# A nanobody meets a PilZ domain protein

A phenylalanine on a loop, right after a proline, is the landmark of this site on a PilZ domain-containing protein from Planctomyces sp. SH-PL14. The binder is a 118-residue nanobody. Every structure here is a computer prediction, and every effect on binding is estimated from those models, not measured.

The target: MSLIPEPYPEGMLVLSRSVRESFVVDESIVFTVRRIGTIRATLVRTTADMPFGAEVEIHVDGLRDIGPGLRAVMFPSRPGRIRIGVVASPERHIRRLNPFERPVRPRPPSHDGTASP

The starting nanobody: EVQLVESGGGLVQPGGSLRLSCAASGYTFSTWSHGWYRQAPGKGREFVAAITPRRKTNYADSVKGRFTISRDNSKNTVYLQMNSLRAEDTAVYYCAARVSYISPEIYWGQGTQVTVSS

Computed backbone of the complex, before any changes:
Amino acid sequence: MSLIPEPYPEGMLVLSRSVRESFVVDESIVFTVRRIGTIRATLVRTTADMPFGAEVEIHVDGLRDIGPGLRAVMFPSRPGRIRIGVVASPERHIRRLNPFERPVRPRPPSHDGTASP
Amino acid sequence: EVQLVESGGGLVQPGGSLRLSCAASGYTFSTWSHGWYRQAPGKGREFVAAITPRRKTNYADSVKGRFTISRDNSKNTVYLQMNSLRAEDTAVYYCAARVSYISPEIYWGQGTQVTVSS
Repeated sequence: MSLIPEPYPEGMLVLSRSVRESFVVDESIVFTVRRIGTIRATLVRTTADMPFGAEVEIHVDGLRDIGPGLRAVMFPSRPGRIRIGVVASPERHIRRLNPFERPVRPRPPSHDGTASP
Repeated sequence: EVQLVESGGGLVQPGGSLRLSCAASGYTFSTWSHGWYRQAPGKGREFVAAITPRRKTNYADSVKGRFTISRDNSKNTVYLQMNSLRAEDTAVYYCAARVSYISPEIYWGQGTQVTVSS
């Protein structure tokens, strides 16, 4: 059994991240690296409605489901870093998340003068 | 500096209830998300419940229907109402706070012990 798929599945995006770094899908689903092991890693998937999210695992031995229509595999890297291969249909937008960003919701509601809920 | 202080833990019989409180300071409480985690002996810390600034809630499956998270922004306090307690709910319960779902930083309290035993 191959620990790393070869060739990479068509449409795979490969991202290099360290612990606490993130990528975002469709400007709404954030995956943050929690732990990097030798053969598996833990990501935390969060959304605006689930701000502490859920853990998902990825592994060197193949693709794992990490969210709706999203699969990922781990590629080993140097200590403290991981390469994550993400597979999704072409219309999904996937990018690295800058630590000072805020997610952009489609036309977010005004926050000026909003009463405390 | 962010501070979270849990209280309300204790010993309770199965089927009983407890209410945990988490007093928060050092940040703009009303705009942050809050949650509860728990850690049983020999196990990792596991998610229990979360609440957003707009009061949207989510729960671990194991506590859904028995536990209720709430927040009082005027008192900078998060609550966890725990009903129908079971032995497997025995754990140290930790309050958690996060600026938003995209921030990597989670701030933790020191924990309060909940023991469910006959």

Numbering runs sequentially along each chain, not by an antibody scheme. At the start, binder Y37, F47, A50, A96, R98 and I106 surround the landmark, target F52, while the binder's CDR2 and CDR3 loops cover the surface nearby. Each candidate makes one mutation in the running best binder and is compared with it.

## The pocket around target F52

Q: Would you expect I106F to push the affinity up or down?

A: Down, the prediction says. In CDR3, both isoleucine and phenylalanine touch target F52, but the binder moves with the larger ring, which may crowd the pocket. I106 stays.

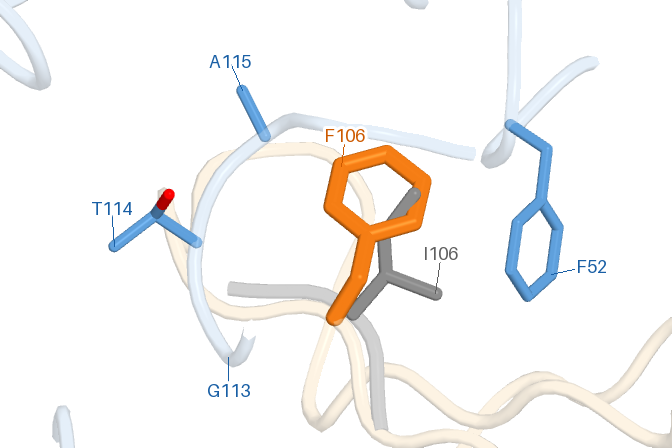
I106F near target F52, with the old binder laid onto the new pose, the old side chain gray, the new one orange and target residues blue. These views use one predicted model apiece and draw its polar contacts as dashes; the discussion ignores those that don't recur across predictions.

## The middle and far end of CDR3

Q: What does Y101T do to binding?

A: It is predicted to weaken it. Binder Y101 lies across target V30, T46, T47, A48 and P51, and its backbone hydrogen-bonds to T46. Threonine bonds to the A48 backbone instead and loses P51, while the binder shifts and its P104 leaves target R20. The small side chain probably cannot span this patch, so Y101 stays.

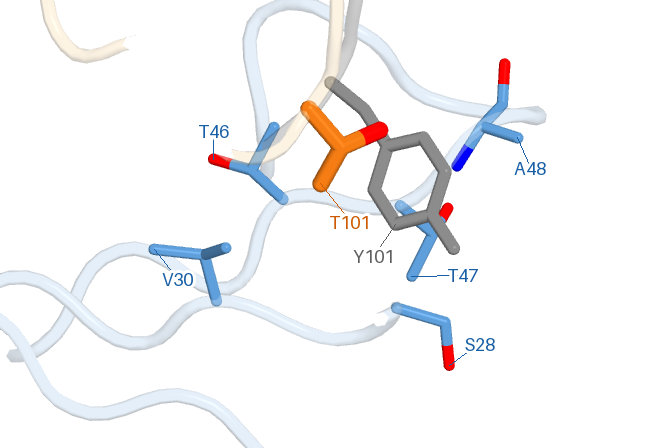
Y101T with target V30, T46, T47 and A48, the old binder laid onto the new pose.

Q: How does Y101D affect complex formation?

A: It is predicted to be strongly disfavored. No reliable arrangement emerges, so the new contacts are unknown. A short, charged side chain is plausibly a poor substitute for a ring on this largely nonpolar patch. The mutation is dropped.

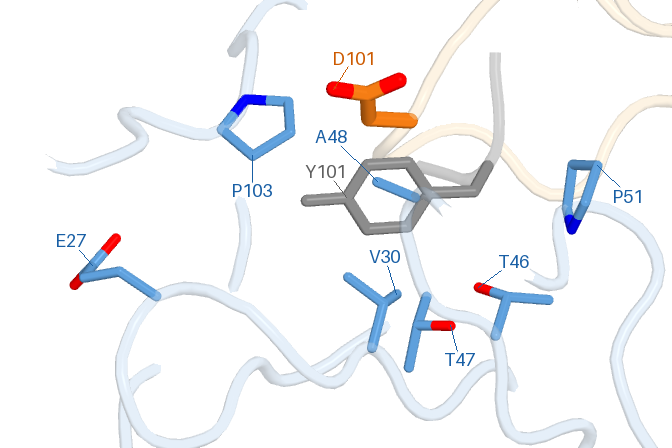
Y101D laid onto the earlier pose, near target V30, T46, A48 and P51.

Q: Is E105K a good idea or a bad one for binding?

A: A bad one, as modelled binding drops. Binder E105 forms a salt bridge with target R20, whereas lysine finds no lasting partner and is probably repelled. The binder moves, its Y101 gaining target S28 and its P104 losing R20. E105 stays.

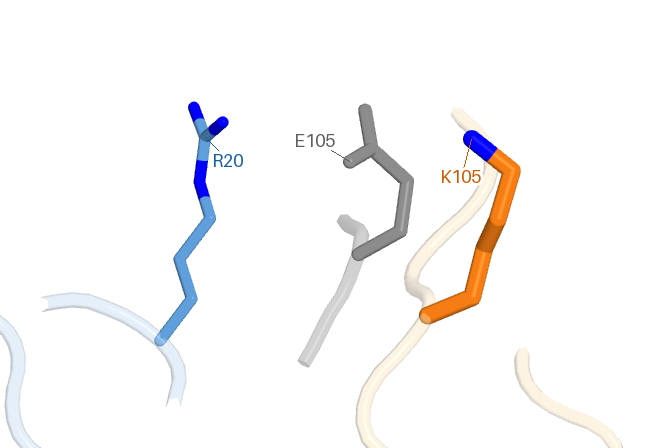
E105K beside target R20.

Q: In your view, does Y101P raise or lower the affinity?

A: It lowers the predicted affinity. Proline touches only target T46 and T47 and lacks the backbone hydrogen bond. The binder shifts, again parting its P104 from target R20. Lost coverage is a likely cause, and tyrosine remains.

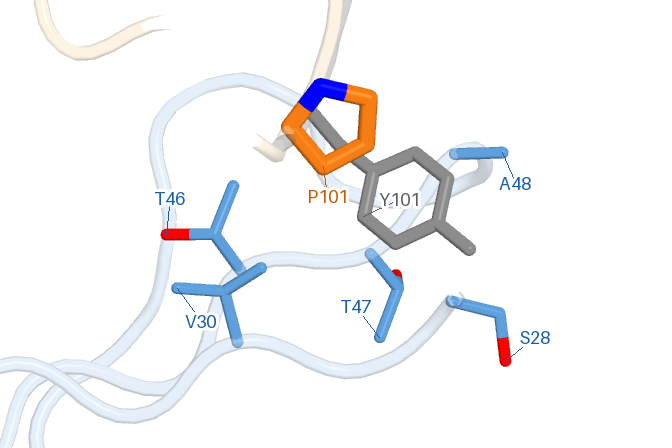
Y101P with target V30, T46, T47 and A48, the old binder laid onto the new pose.

Q: What effect does E105D have on binding?

A: It strengthens binding in the model. The shorter acid keeps the salt bridge to target R20 and adds one to target R105. The binder also resettles, bringing its V2 and W32 against target P106 and its V99 against target P103, so the gain may owe much to the new position. This candidate becomes the running best.

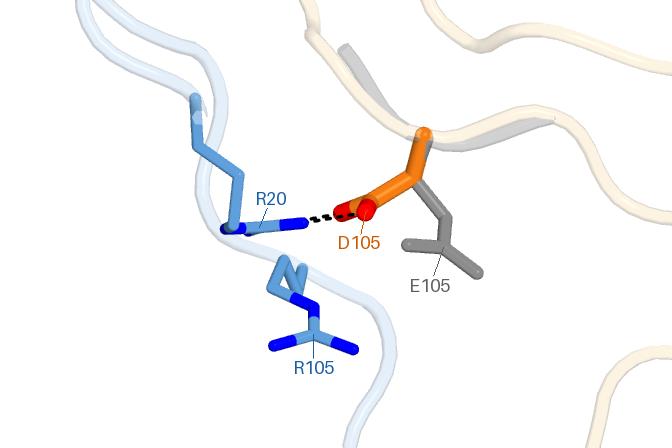
E105D with target R20 and R105, the old binder laid onto the new pose.

## CDR2 and CDR3 at the target's charged residues

Q: What do you predict for complex formation with T52K?

A: It is strongly disfavored in the prediction, with no trustworthy placement of the binder. In CDR2, T52 sits against target D49 and P51. Lysine could in principle pair with that aspartate, but there may be no room for it. T52 stays.

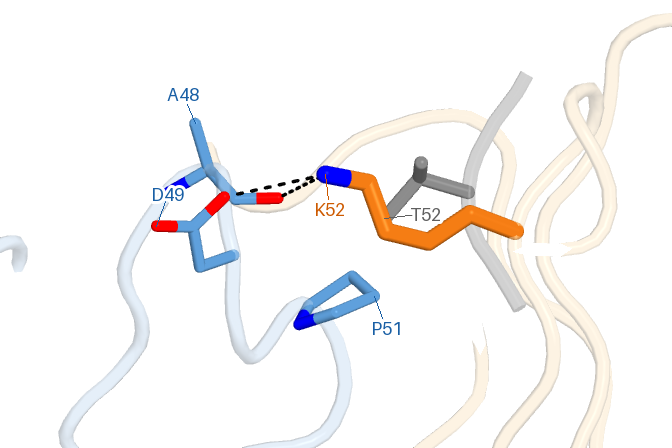
T52K near target A48, D49 and P51.

Q: S103D: good or bad for binding?

A: Good, with a rise in predicted affinity. Binder S103, in CDR3, has no consistent contact with the target. Aspartate rests against target R105 and forms a salt bridge with it, which likely explains the gain. D103 joins D105 in the running best.

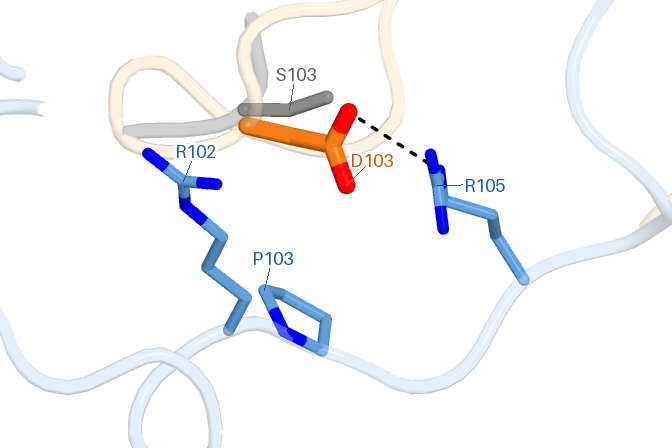
S103D near target R102, P103 and R105.

Q: Which way does K56R move the affinity?

A: Neither way, the model suggests. In CDR2, K56 forms a salt bridge with target D49, while arginine only grazes it. That bridge may contribute little, and K56 is kept.

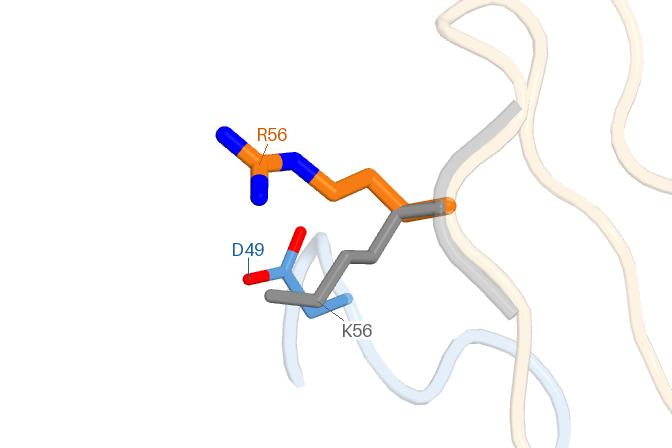
K56R beside target D49.

Q: What does D105P do to binding?

A: It weakens predicted binding sharply, leaving no dependable model of the complex. Proline cannot make the aspartate's salt bridges to target R20 and R105, and its rigid backbone may distort CDR3. D105 stays.

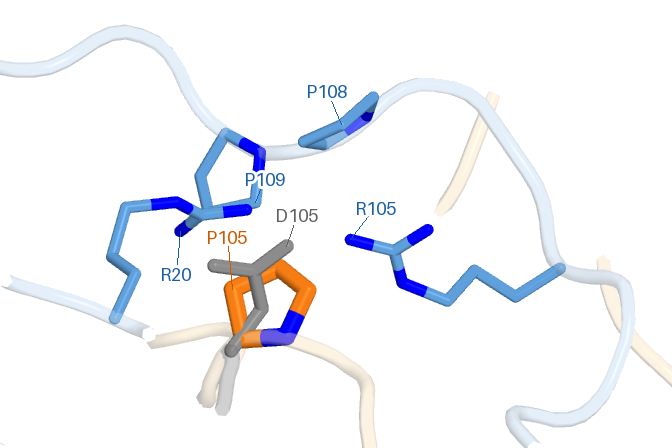
D105P laid onto the earlier pose, near target R20, R105 and P108.

Q: How should complex formation respond to D105E?

A: It is predicted to be essentially unaffected. Glutamate keeps the bridge to target R20 and touches target R105 without bridging it, while binder S100 picks up target P103. With binder D103 now pairing with R105, the choice of acid may matter less than before. The running best keeps D105.

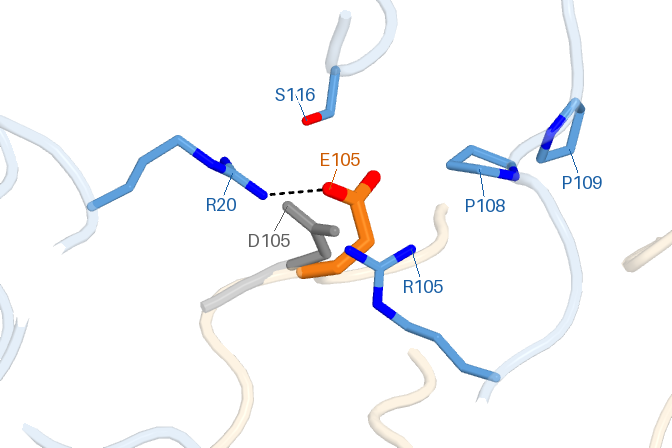
D105E with target R20 and R105.

Q: Is N58R good or bad news for binding?

A: Bad news, since computed binding falls. In the running best, CDR2's N58 touches target M50 and hydrogen-bonds to the backbone of target D49. Arginine keeps only M50, and binder F47 loses target F52. The longer side chain seems to unsettle the pocket's edge, so N58 stays.

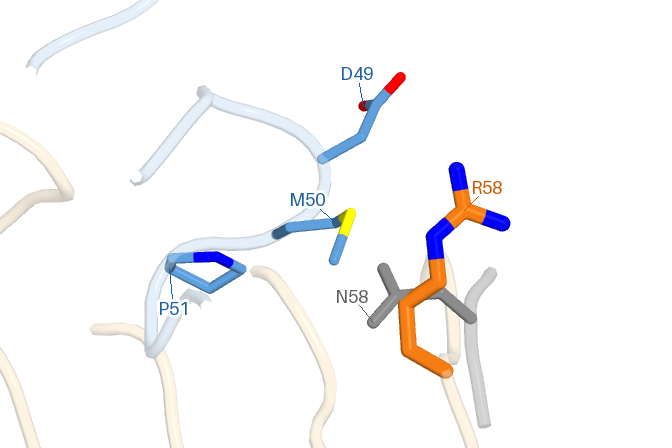
N58R near target D49, M50 and P51.

## CDR3 around target P51

Q: Do you think R98K sends the affinity up or down?

A: Up, by prediction. Like arginine, lysine at this CDR3 position touches target F52 and hydrogen-bonds to the backbone of target P51, but it also nestles against P51. Its slimmer tip may simply fit better. K98 is carried forward.

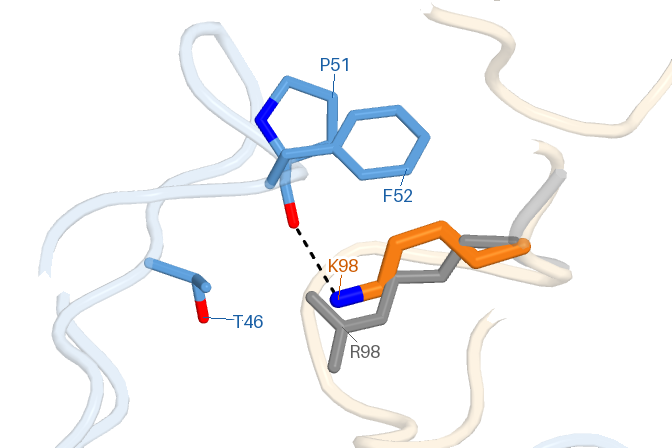
R98K with target T46, P51 and F52.

Q: What happens to binding with Y101Q?

A: It is expected to weaken. Glutamine preserves most of the tyrosine's contacts, including the backbone bond to target T46, but misses target V30. Binder I102 gains target L97, which apparently does not make up for the ring. Y101 stays.

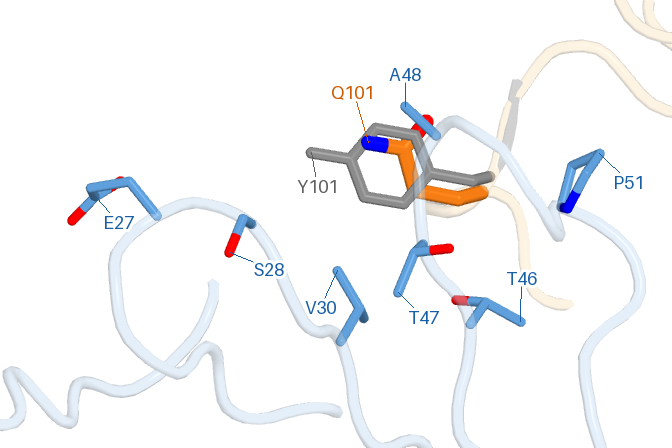
Y101Q with target V30, T46, T47, A48 and P51.

Q: What is the outlook for complex formation with Y101P on this running best?

A: It is predicted to be strongly disfavored. Proline holds target T47, P51 and the backbone bond to T46, but gives up V30 and A48. Binder K98 loses its snug fit against P51, and binder I102 its backbone bond to target R102. The damage seems to spread along CDR3, despite a new backbone bond from binder V2 to target R107. The mutation is dropped.

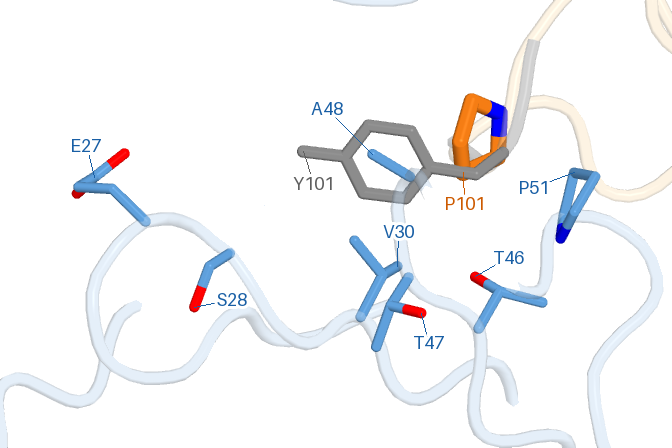
Y101P with target V30, T46, T47, A48 and P51.

Q: Y101V: a good move or a bad one for binding?

A: A bad one, with a large predicted drop. Valine shows the same losses and the same new bond as proline just did. Binder V99 also leaves target R105, although binder I102 gains target L97 and E101. Being nonpolar is apparently not enough without the ring's reach, and Y101 remains.

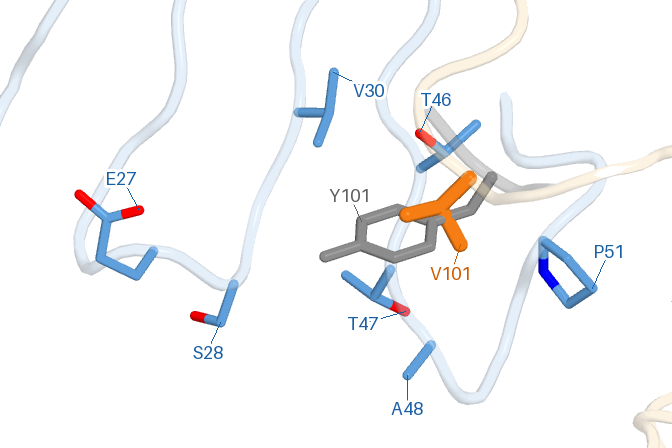
Y101V with target V30, T46, T47, A48 and P51.

## The charged edges of the site

Q: Would you say D103L takes the affinity up or down?

A: Down, in the model. Leucine gives up the salt bridge to target R105 and finds no steady replacement. The binder shifts, its V2 and W32 leave target P106, and its K98 loses the hydrogen bond to target P51. The aspartate may help hold the whole arrangement, and it stays.

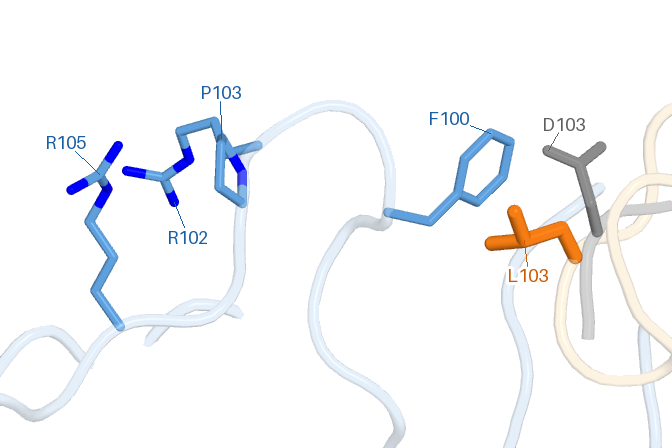
D103L near target R102, P103 and R105.

Q: What does K56R do to binding now that K98 and D103 are both present?

A: Nothing notable, as predicted binding holds steady. Arginine again trades the salt bridge to target D49 for a glancing contact at no clear cost. K56 is retained.

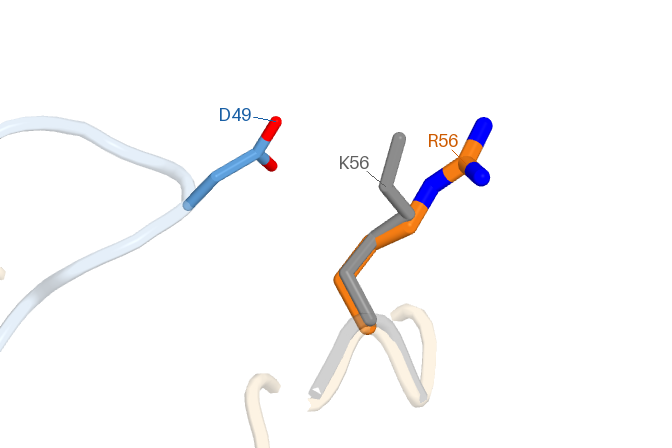
K56R next to target D49.

Q: What would you forecast for complex formation with D105Y?

A: It is predicted to be about unchanged. Tyrosine loses the salt bridges to target R20 and R105 but still lies against R105, which binder Y107 now touches too. Aromatic contact with the arginine may offset the lost charge. D105 stays.

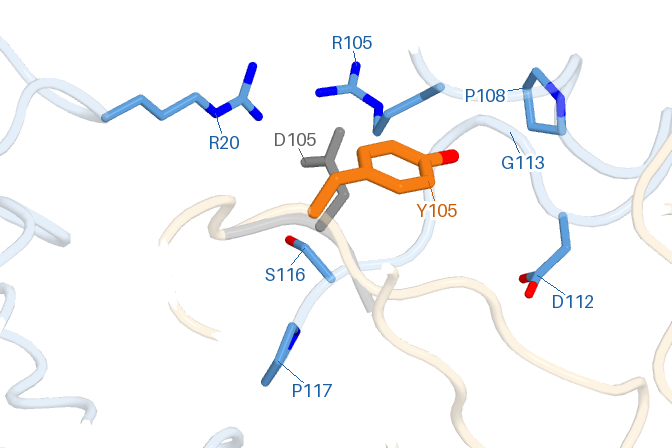
D105Y near target R20, R105 and P108.

## The whole interface

The best design overall carries R98K, S103D and E105D. It is predicted to bind far better than the starting nanobody, and its interface is modelled with confidence.

Its sequence: EVQLVESGGGLVQPGGSLRLSCAASGYTFSTWSHGWYRQAPGKGREFVAAITPRRKTNYADSVKGRFTISRDNSKNTVYLQMNSLRAEDTAVYYCAAKVSYIDPDIYWGQGTQVTVSS

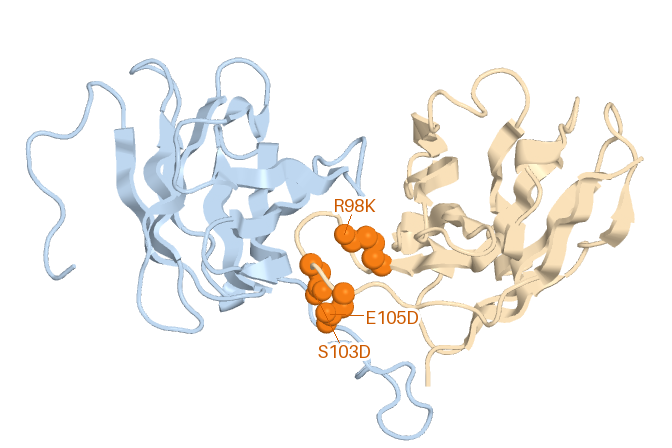
The final complex, with the target pale blue, the binder pale orange and the side chains that differ from the start as orange spheres.

The predictions favor a close-fitting pocket for target P51 and F52. Binder Y37, F47, A50 and A96 line it, with isoleucine preferred to phenylalanine at 106 and lysine to arginine at 98. In CDR2, they favor the compact T52 and N58 over the long, positive replacements tried, while position 56 accepts lysine or arginine.

Over the target patch from V30 to P51, the models want the broad ring of binder Y101. Every substitute tried is smaller and fares worse, whether polar, charged or nonpolar.

At target R105, they favor an acid at binder position 103. Position 105, facing target R20 and R105, is more forgiving: aspartate is the choice carried forward, but glutamate and tyrosine do about as well in designs that have D103. Lysine and proline are the side chains the predictions warn against there.